Client: The target is a PemK-like, MazF-like type II toxin from Cohaesibacter.

Target sequence: MPFEKSGDLNWHHKEIVLLDLKWVSKTIVVHVEMNQFGDQDHQGHAPTIILTRESNGRKEDVLMVSGRAHGHALVSLDQQDRLVARINQSNPHSAGTVKWQIVC

Starting nanobody, numbered sequentially: QVQLVEYGGGSVQAGGYLRLSCVASGSDFSNYEMGWYRQAPGKERELVASILNVFAKNYADSVKGRFTISRDNAKNTVYLQMNSLKPEDTAVYYCAAQDPFSTGPIYWGQGTQVTVSS

Structure prediction before any mutation:
């Protein structure tokens, strides 16, 4: 059976660990769906979510999704690697959610 | 409260076999990384085997080919089949669990003694 987990992030989260493997290595599929924005006619910038693989102090961005969009990535994680999501939100009037899903 | 309880420890002669089990309670552990550690007298605790699912397992070099980790999520149980046991495998064996989808503690069982006589 595939192993999966999903959740939602809001714009007040700056950084959240989505997956932290301590003892196994695994290649995963991560999906991200951005569902909303701030007021577009007031030149608000679209929010961006960046997913980063962190390994032994090194960081590699593996997925970036901006605005109303979706994306996915295949990410190889070794033992003690993390997958971290960061939301860059520059417009304080932006509203919306980020849905994410990890399938192993 | 999350609890892990190990079963199946005991004494056996070299070349023998044992099967350890670890029953988890207090939560659904289907998405947890599970592991077996061991600690021999005077030595540091070491990871012996770990499992996320049937496609994601890891073994220490000293036990590869002899030990097999498996899990039964319906029973919230993890197993360690130990074959071709050696006196060097003598240790207290601990079950461990951690949720890879959150920042939280590692949960530990209280351990079960395995003794292998020559």
């Amino acid at each position: 059976m595939p192993f999966e987990k999903s959740g939602d992030l809001n714009w007040h989260h700056k950084e959240i660990v989505l997956l932290d493997l301590k003892w196994v290595s695994k290649t995963i599929v991560v999906h991200v769906e951005m569902n909303q924005f701030g007021d577009q006619d007031h030149q608000g910038h679209a929010p961006t979510i960046i997913l980063t693989r962190e390994s032994n102090g090194r960081k590699e961005d593996v997925l970036m999704v901006s605005g109303r969009a979706h994306g996915h990535a295949l990410v190889s994680l070794d033992q003690q690697d993390r997958l971290v999501a960061r939301i860059n939100q520059s417009n304080p009037h932006s509203a919306g959610t980020v849905k994410w899903q990890i399938v192993c | 409260q999350v609890q892990l309880v190990e079963y199946g420890g005991g004494s056996v002669q070299a070349g023998g076999y044992l099967r350890l089990s670890c029953v988890a309670s207090g939560s659904d552990f289907s998405n947890y990384e599970m592991g077996w550690y061991r600690q021999a007298p005077g030595k540091e605790r070491e990871l012996v085997a770990s499992i996320l699912n049937v496609f994601a397992k890891n073994y220490a070099d000293s036990v590869k080919g002899r030990f097999t980790i498996s899990r039964d999520n319906a029973k919230n149980t993890v197993y360690l089949q130990m074959n071709s046991l050696k006196p060097e495998d003598t240790a207290v064996y601990y079950c461990a669990a951690q949720d890879p989808f959150s920042t939280g503690p590692i949960y530990w069982g209280q351990g079960t003694q395995v003794t292998v006589s020559s």

Consultant: All structures and outcomes here are computed, not measured by experiment.

Client: The first mutant carries S30F, L52G, F55R and F101W. Binder S30 and F55 graze target F3 and K26 respectively, L52 packs against target F3 and V24, and F101 against target K5, L19 and I102. Can these changes be regarded as beneficial?

Consultant: No, they are predicted to be highly detrimental, with no reliable pose. Glycine may strip away hydrophobic packing, but no change is isolated.

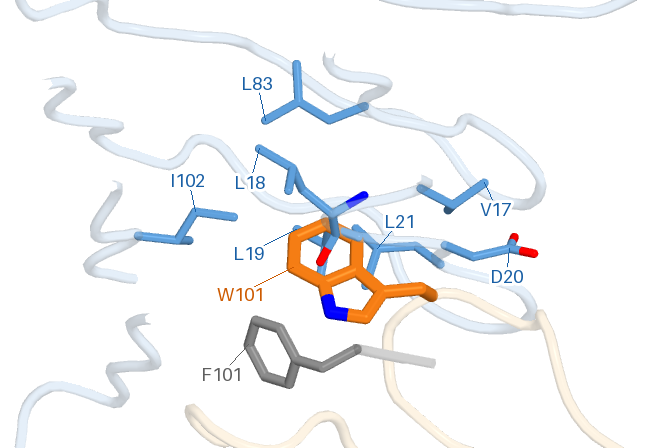
F101W overlaid on the earlier pose near target L19 and I102, with the old side chain gray, the new orange and target residues blue. Each close-up shows one of several predicted models, with close polar atoms joined by dashes; the text counts only contacts that most of the models share.

Client: Next come S30A, E33S, M34R and F101A. Binder E33 lies against target L21 through V24 and hydrogen-bonds to the backbone of K22, W23 and V24; M34 brushes target W23. Is this worth synthesizing for tighter binding?

Consultant: No, it is predicted to bind far worse. Serine is probably too short for those bonds, and alanine gives up the ring at 101.

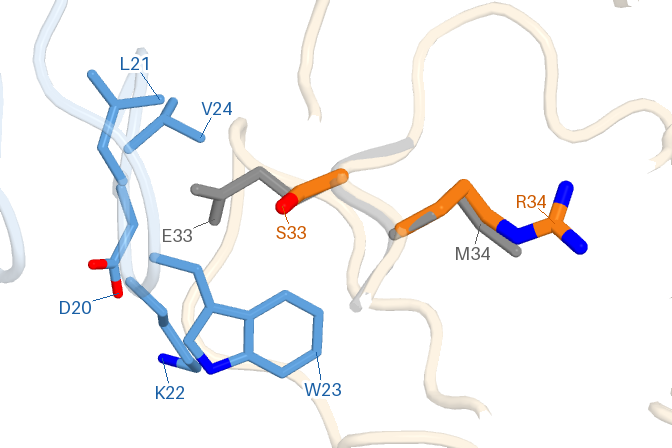
E33S and M34R overlaid on the earlier pose beside target K22, W23 and V24.

Client: Would L52H alone, replacing the leucine against target F3 and V24, bind weaker or stronger than the running best?

Consultant: Much weaker, by prediction, with no dependable pose. A polar ring probably suits those two hydrophobic neighbors poorly.

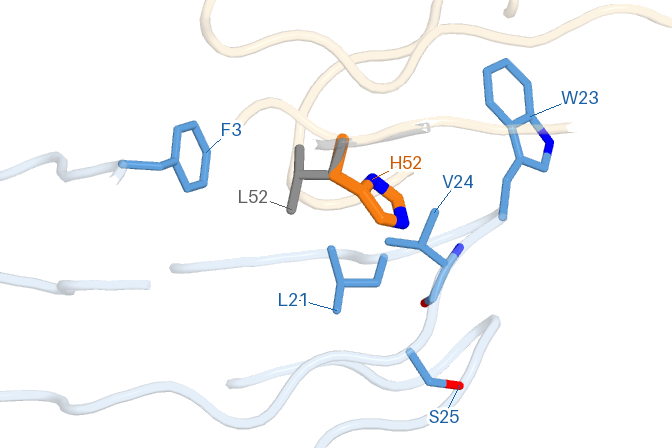
L52H overlaid on the earlier pose near target F3 and V24.

Client: Binder S50 touches target W23 and hydrogen-bonds to its backbone. Is S50N predicted to be an improvement?

Consultant: No, a step backward, and its placement is uncertain. Asparagine can hydrogen-bond too, but may be too large here.

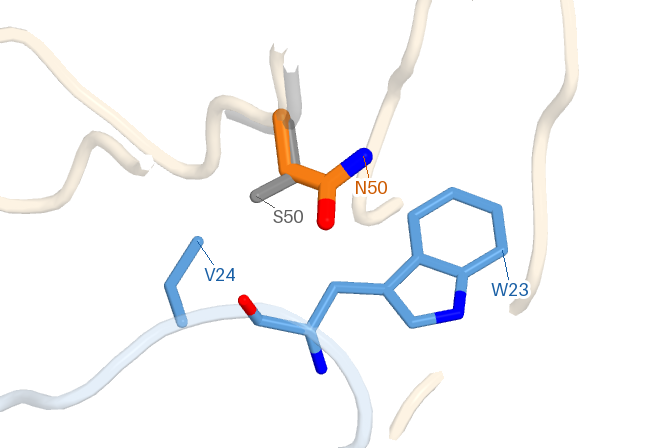
S50N beside target W23 and V24.

Client: Consider G35D, N53R, N58T and P100S. Binder G35 grazes target W23, N53 target F3, K26 and C104, and N58 target W23 and Q79. P100 rests on target L19, with a backbone-to-backbone hydrogen bond to D20. Are these beneficial?

Consultant: No, the predicted harm is large. Aspartate might bury a charge beside target W23, and arginine might repel target K26.

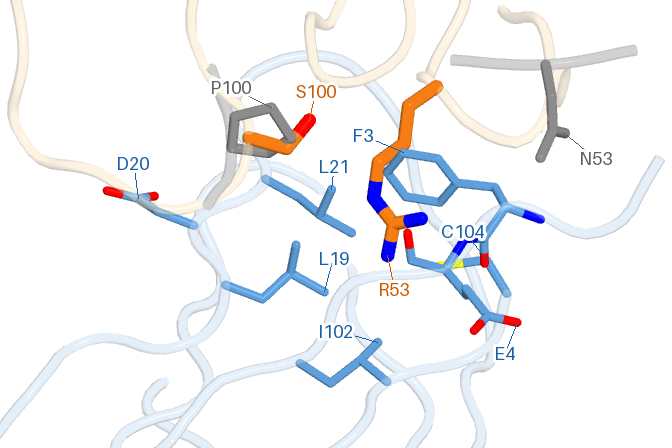
P100S and N53R overlaid on the earlier pose near target F3, L19 and D20.

Client: Is G35M by itself, at that glancing contact with target W23, worth making?

Consultant: No, predicted binding is far worse, without a credible pose. Glycine may be leaving room that the tryptophan needs.

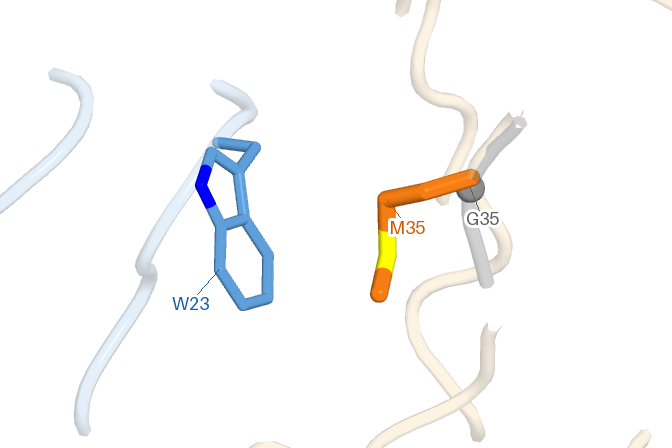
G35M next to target W23.

Client: Take E33D, N53V, A97D and P100N. Binder E33 and P100 bond to the target backbone, while N53 lightly touches target K26 and A97 target W23. Weaker or stronger?

Consultant: Far weaker, the predictions say. Aspartate at 33 keeps the charge but is one carbon shorter and may not reach, though the other changes could contribute.

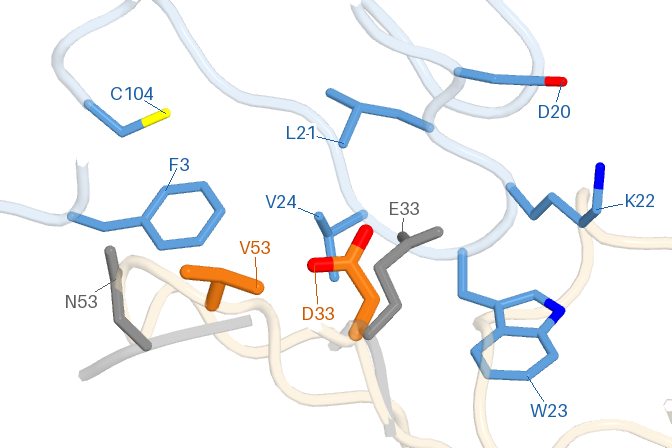
E33D and N53V overlaid on the earlier pose near target F3, K22, W23 and V24.

Client: Now E33D comes with F55L, K57W and P100F. Binder F55 skims target K26, K57 has no steady contact, and P100 sits on target L19. An improvement?

Consultant: No, a large predicted step backward. The shortened acid is again suspect, and phenylalanine may crowd position 100.

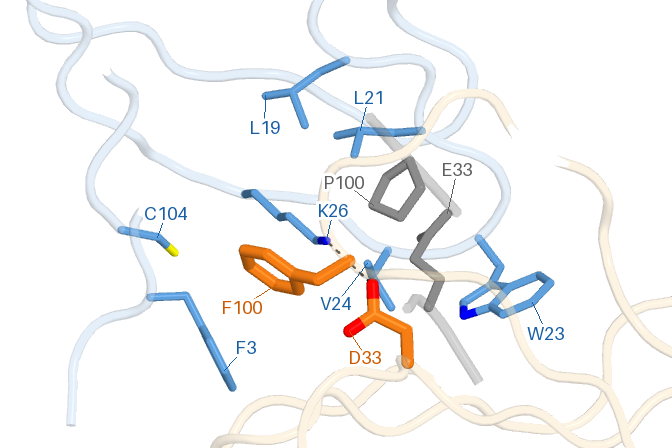
E33D and P100F near target L19, W23 and V24.

Client: Binder A56 packs against target V24. Can A56L be regarded as beneficial?

Consultant: No, it is predicted to be very detrimental, and no clear pose emerges. Alanine probably fills the available space already.

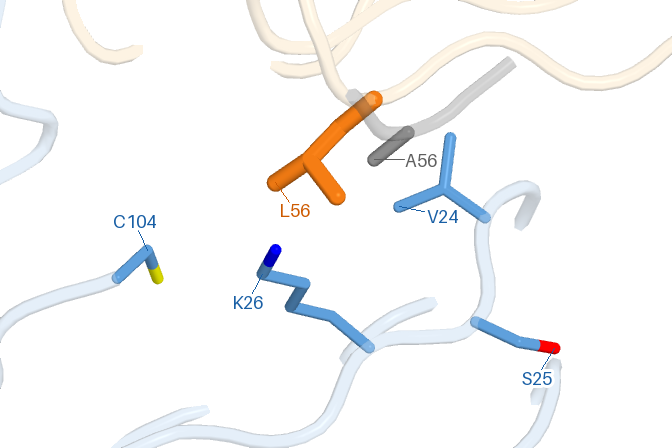
A56L near target V24, S25 and K26.

Client: What about N31D, E33Q, Q98D and I106P? Binder N31 rests on target F3, and E33 holds the target backbone. Q98 and I106 both touch target K22 and W23, and Q98 bonds to target D20's backbone. Worth synthesizing?

Consultant: No, it is expected to bind worse. Glutamine at 33 loses a charge suited to backbone NH groups, and aspartate at 98 might repel target D20. Any one change could still be harmless.

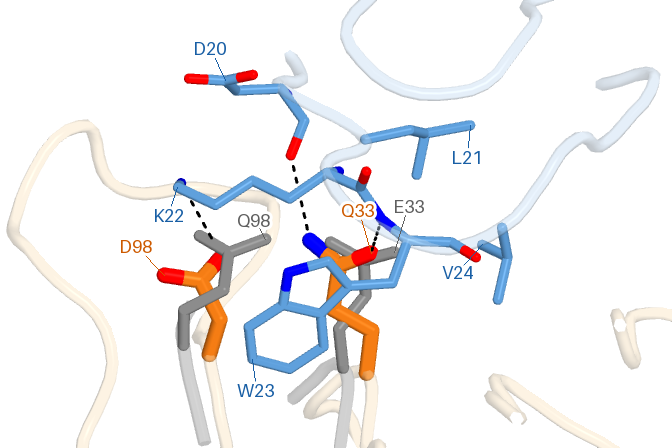
E33Q and Q98D near target D20, K22 and W23.

Client: Try G35L, S50I, N58F and F101L. Binder G35, S50 and N58 all border target W23, and F101 covers target L19. Weaker or stronger?

Consultant: Much weaker, as modelled. Three larger side chains may crowd the tryptophan, and isoleucine lacks serine's hydroxyl.

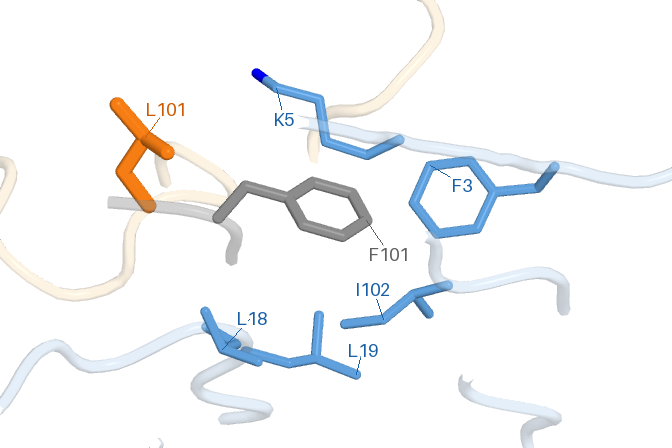
F101L overlaid on the earlier pose near target K5, L19 and I102.

Client: Next are S30T, A56S, P100H and F101V. Binder S30 is barely against target F3, A56 meets target V24, and P100 and F101 share target L19. Is this an improvement?

Consultant: No, a big predicted setback. The changes at 56, 100 and 101 all reduce hydrophobic character, which may matter collectively.

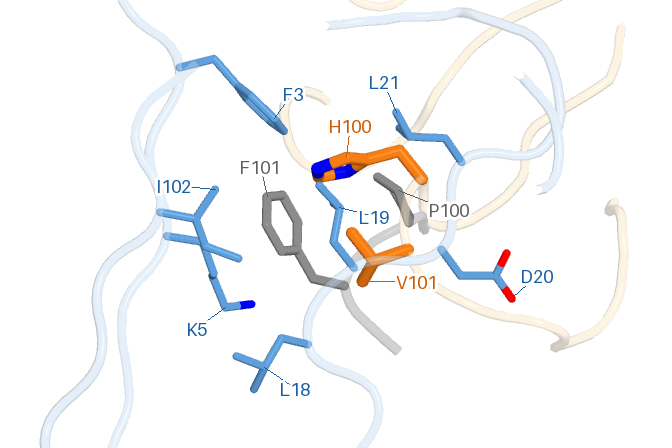
F101V and P100H overlaid on the earlier pose near target F3, L19 and I102.

Client: Is G35I, replacing the glycine beside target W23, beneficial?

Consultant: No, it is predicted to be detrimental, though less so than methionine. Both results suggest little room for a side chain.

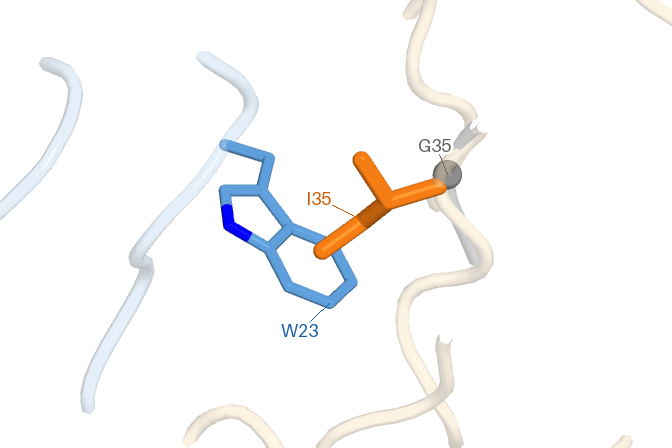
G35I overlaid on the earlier pose beside target W23.

Client: Consider N31L, G35F, I51F and A96W. Binder N31 contacts target F3, I51 grazes target V24, and G35 and A96 adjoin target W23. Worth making?

Consultant: No, computed binding is far worse. Rings at 35 and 96 could occupy the tryptophan's own space.

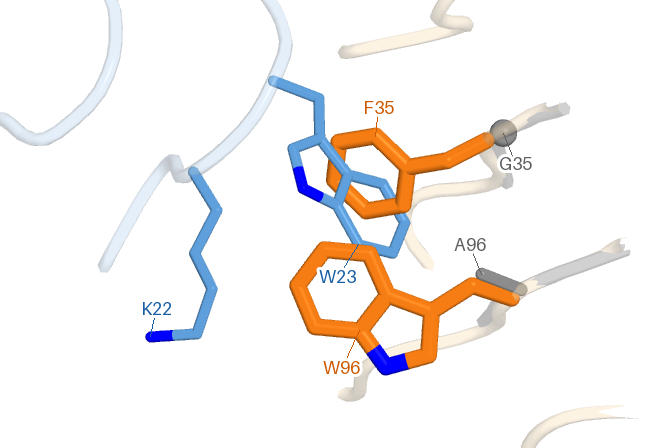
A96W and G35F overlaid on the earlier pose near target K22 and W23.

Client: Binder Q98 bonds to target D20's backbone and packs against target K22 and W23. Would Q98H bind weaker or stronger?

Consultant: Stronger, according to the prediction, so it becomes the running best. H98 loses the hydrogen bond but packs against target D20, K22 and W23. Its flat ring probably fits this surface well enough to compensate.

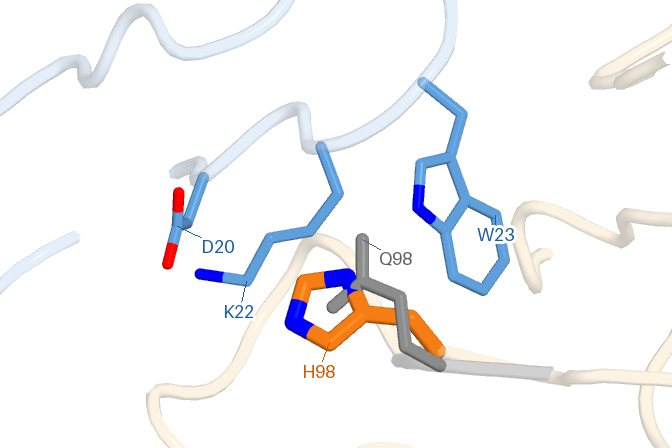
Q98H among target D20, K22 and W23.

Client: On that background, add F55Y, P100Y, F101Y and T103K. Binder F55 and T103 graze target K26 and V17 respectively, P100 sits on target L19, and F101 contacts target F3, K5, L19 and I102. An improvement?

Consultant: No, a large predicted decline, with no trustworthy pose. Two adjacent tyrosines may bring too much bulk and polarity to a hydrophobic patch.

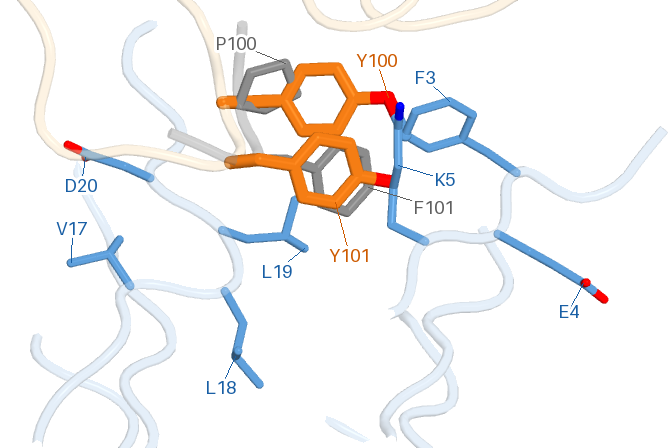
F101Y and P100Y near target F3, K5 and L19.

Client: Now take N31D, N53D, F55S and P100V. Binder N31 packs against target F3, N53 and F55 brush target K26, and P100 meets target L19 and D20. Are these beneficial?

Consultant: Yes, they are predicted to be beneficial, and all four join H98 in the running best. D31 forms a salt bridge with target K5 and D53 with target K26, to which S55 also hydrogen-bonds. V100 keeps the backbone bond to target D20 and packs against target F3, L19 and L21. Binder E33 stops packing on target V24, and F101 on target I102.

Charge pairing and a compact hydrophobic fit plausibly explain the gain, but no change earns individual credit. N31D also appeared in a losing mutant, so its companions matter.

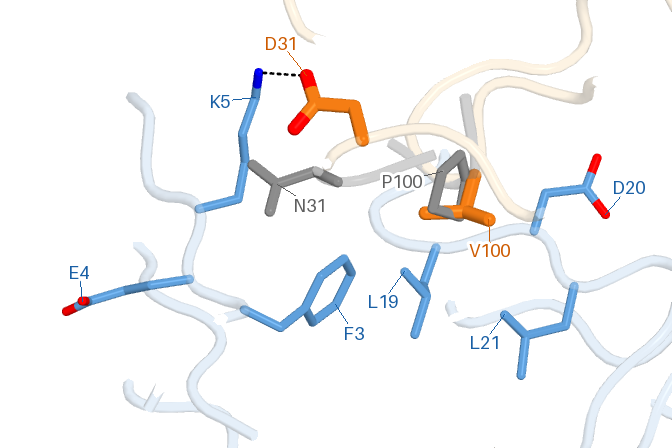
P100V and N31D near target F3, K5, L19 and L21.

Client: Binder I106 now packs only against target W23. Is I106P worth synthesizing?

Consultant: Probably not; predicted binding looks about the same, so isoleucine stays. Proline touches target K22 and W23, while binder L52 loses target F3, perhaps an even trade.

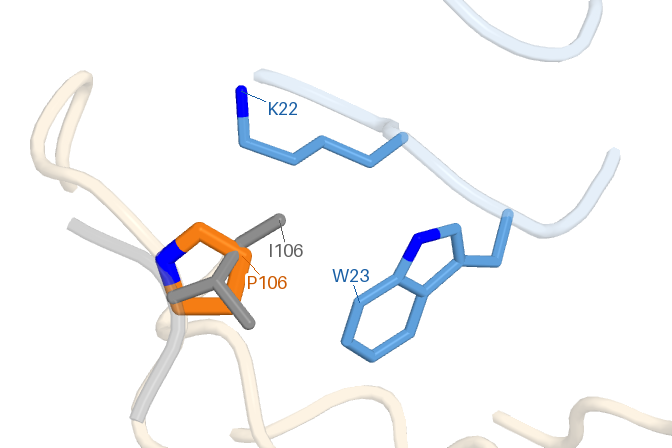
I106P beside target K22 and W23.

Client: Consider D31L, M34N, D53P and A96M. Binder D31 and D53 pair with target K5 and K26, while M34 grazes target W23 and A96 packs against it. Weaker or stronger than the running best?

Consultant: Far weaker, by prediction, with no reliable pose. Both salt-bridging acids are gone and methionine may crowd target W23, though their shares cannot be separated.

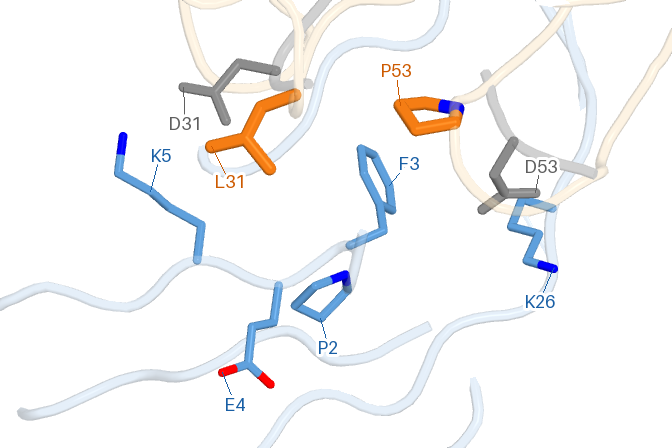
D31L and D53P near target F3, K5 and K26.

Client: Which design is best overall?

Consultant: The one carrying N31D, N53D, F55S, Q98H and P100V. It is predicted to be far better than the start, with moderate confidence in its interface.

Final sequence: QVQLVEYGGGSVQAGGYLRLSCVASGSDFSDYEMGWYRQAPGKERELVASILDVSAKNYADSVKGRFTISRDNAKNTVYLQMNSLKPEDTAVYYCAAHDVFSTGPIYWGQGTQVTVSS

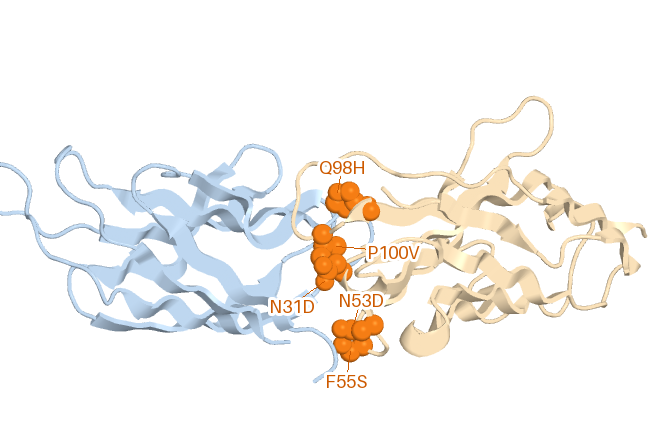
The final complex, with the target pale blue, the binder pale orange and changed side chains as orange spheres.

Client: What does this target want from a binder?

Consultant: The predictions favor a snug pocket for target W23, lined by binder Y37, L47, S50, A96, H98 and I106, with Y37 and S50 supplying hydrogen bonds. Alongside it, binder E33 grips the backbone of target K22 through V24; every replacement lost, though always among other changes.

They also favor hydrophobic side chains: binder L52 and a small A56 against target V24, and V100 and F101 over target F3 and L19, keeping the backbone bond to target D20. Acids at binder 31 and 53 and serine at 55 complement target K5 and K26, though they are supported only as a group with V100.

The clearest things to avoid are added bulk at binder 35, 50 or 56 and a polar ring at 52, since each lost as a single change.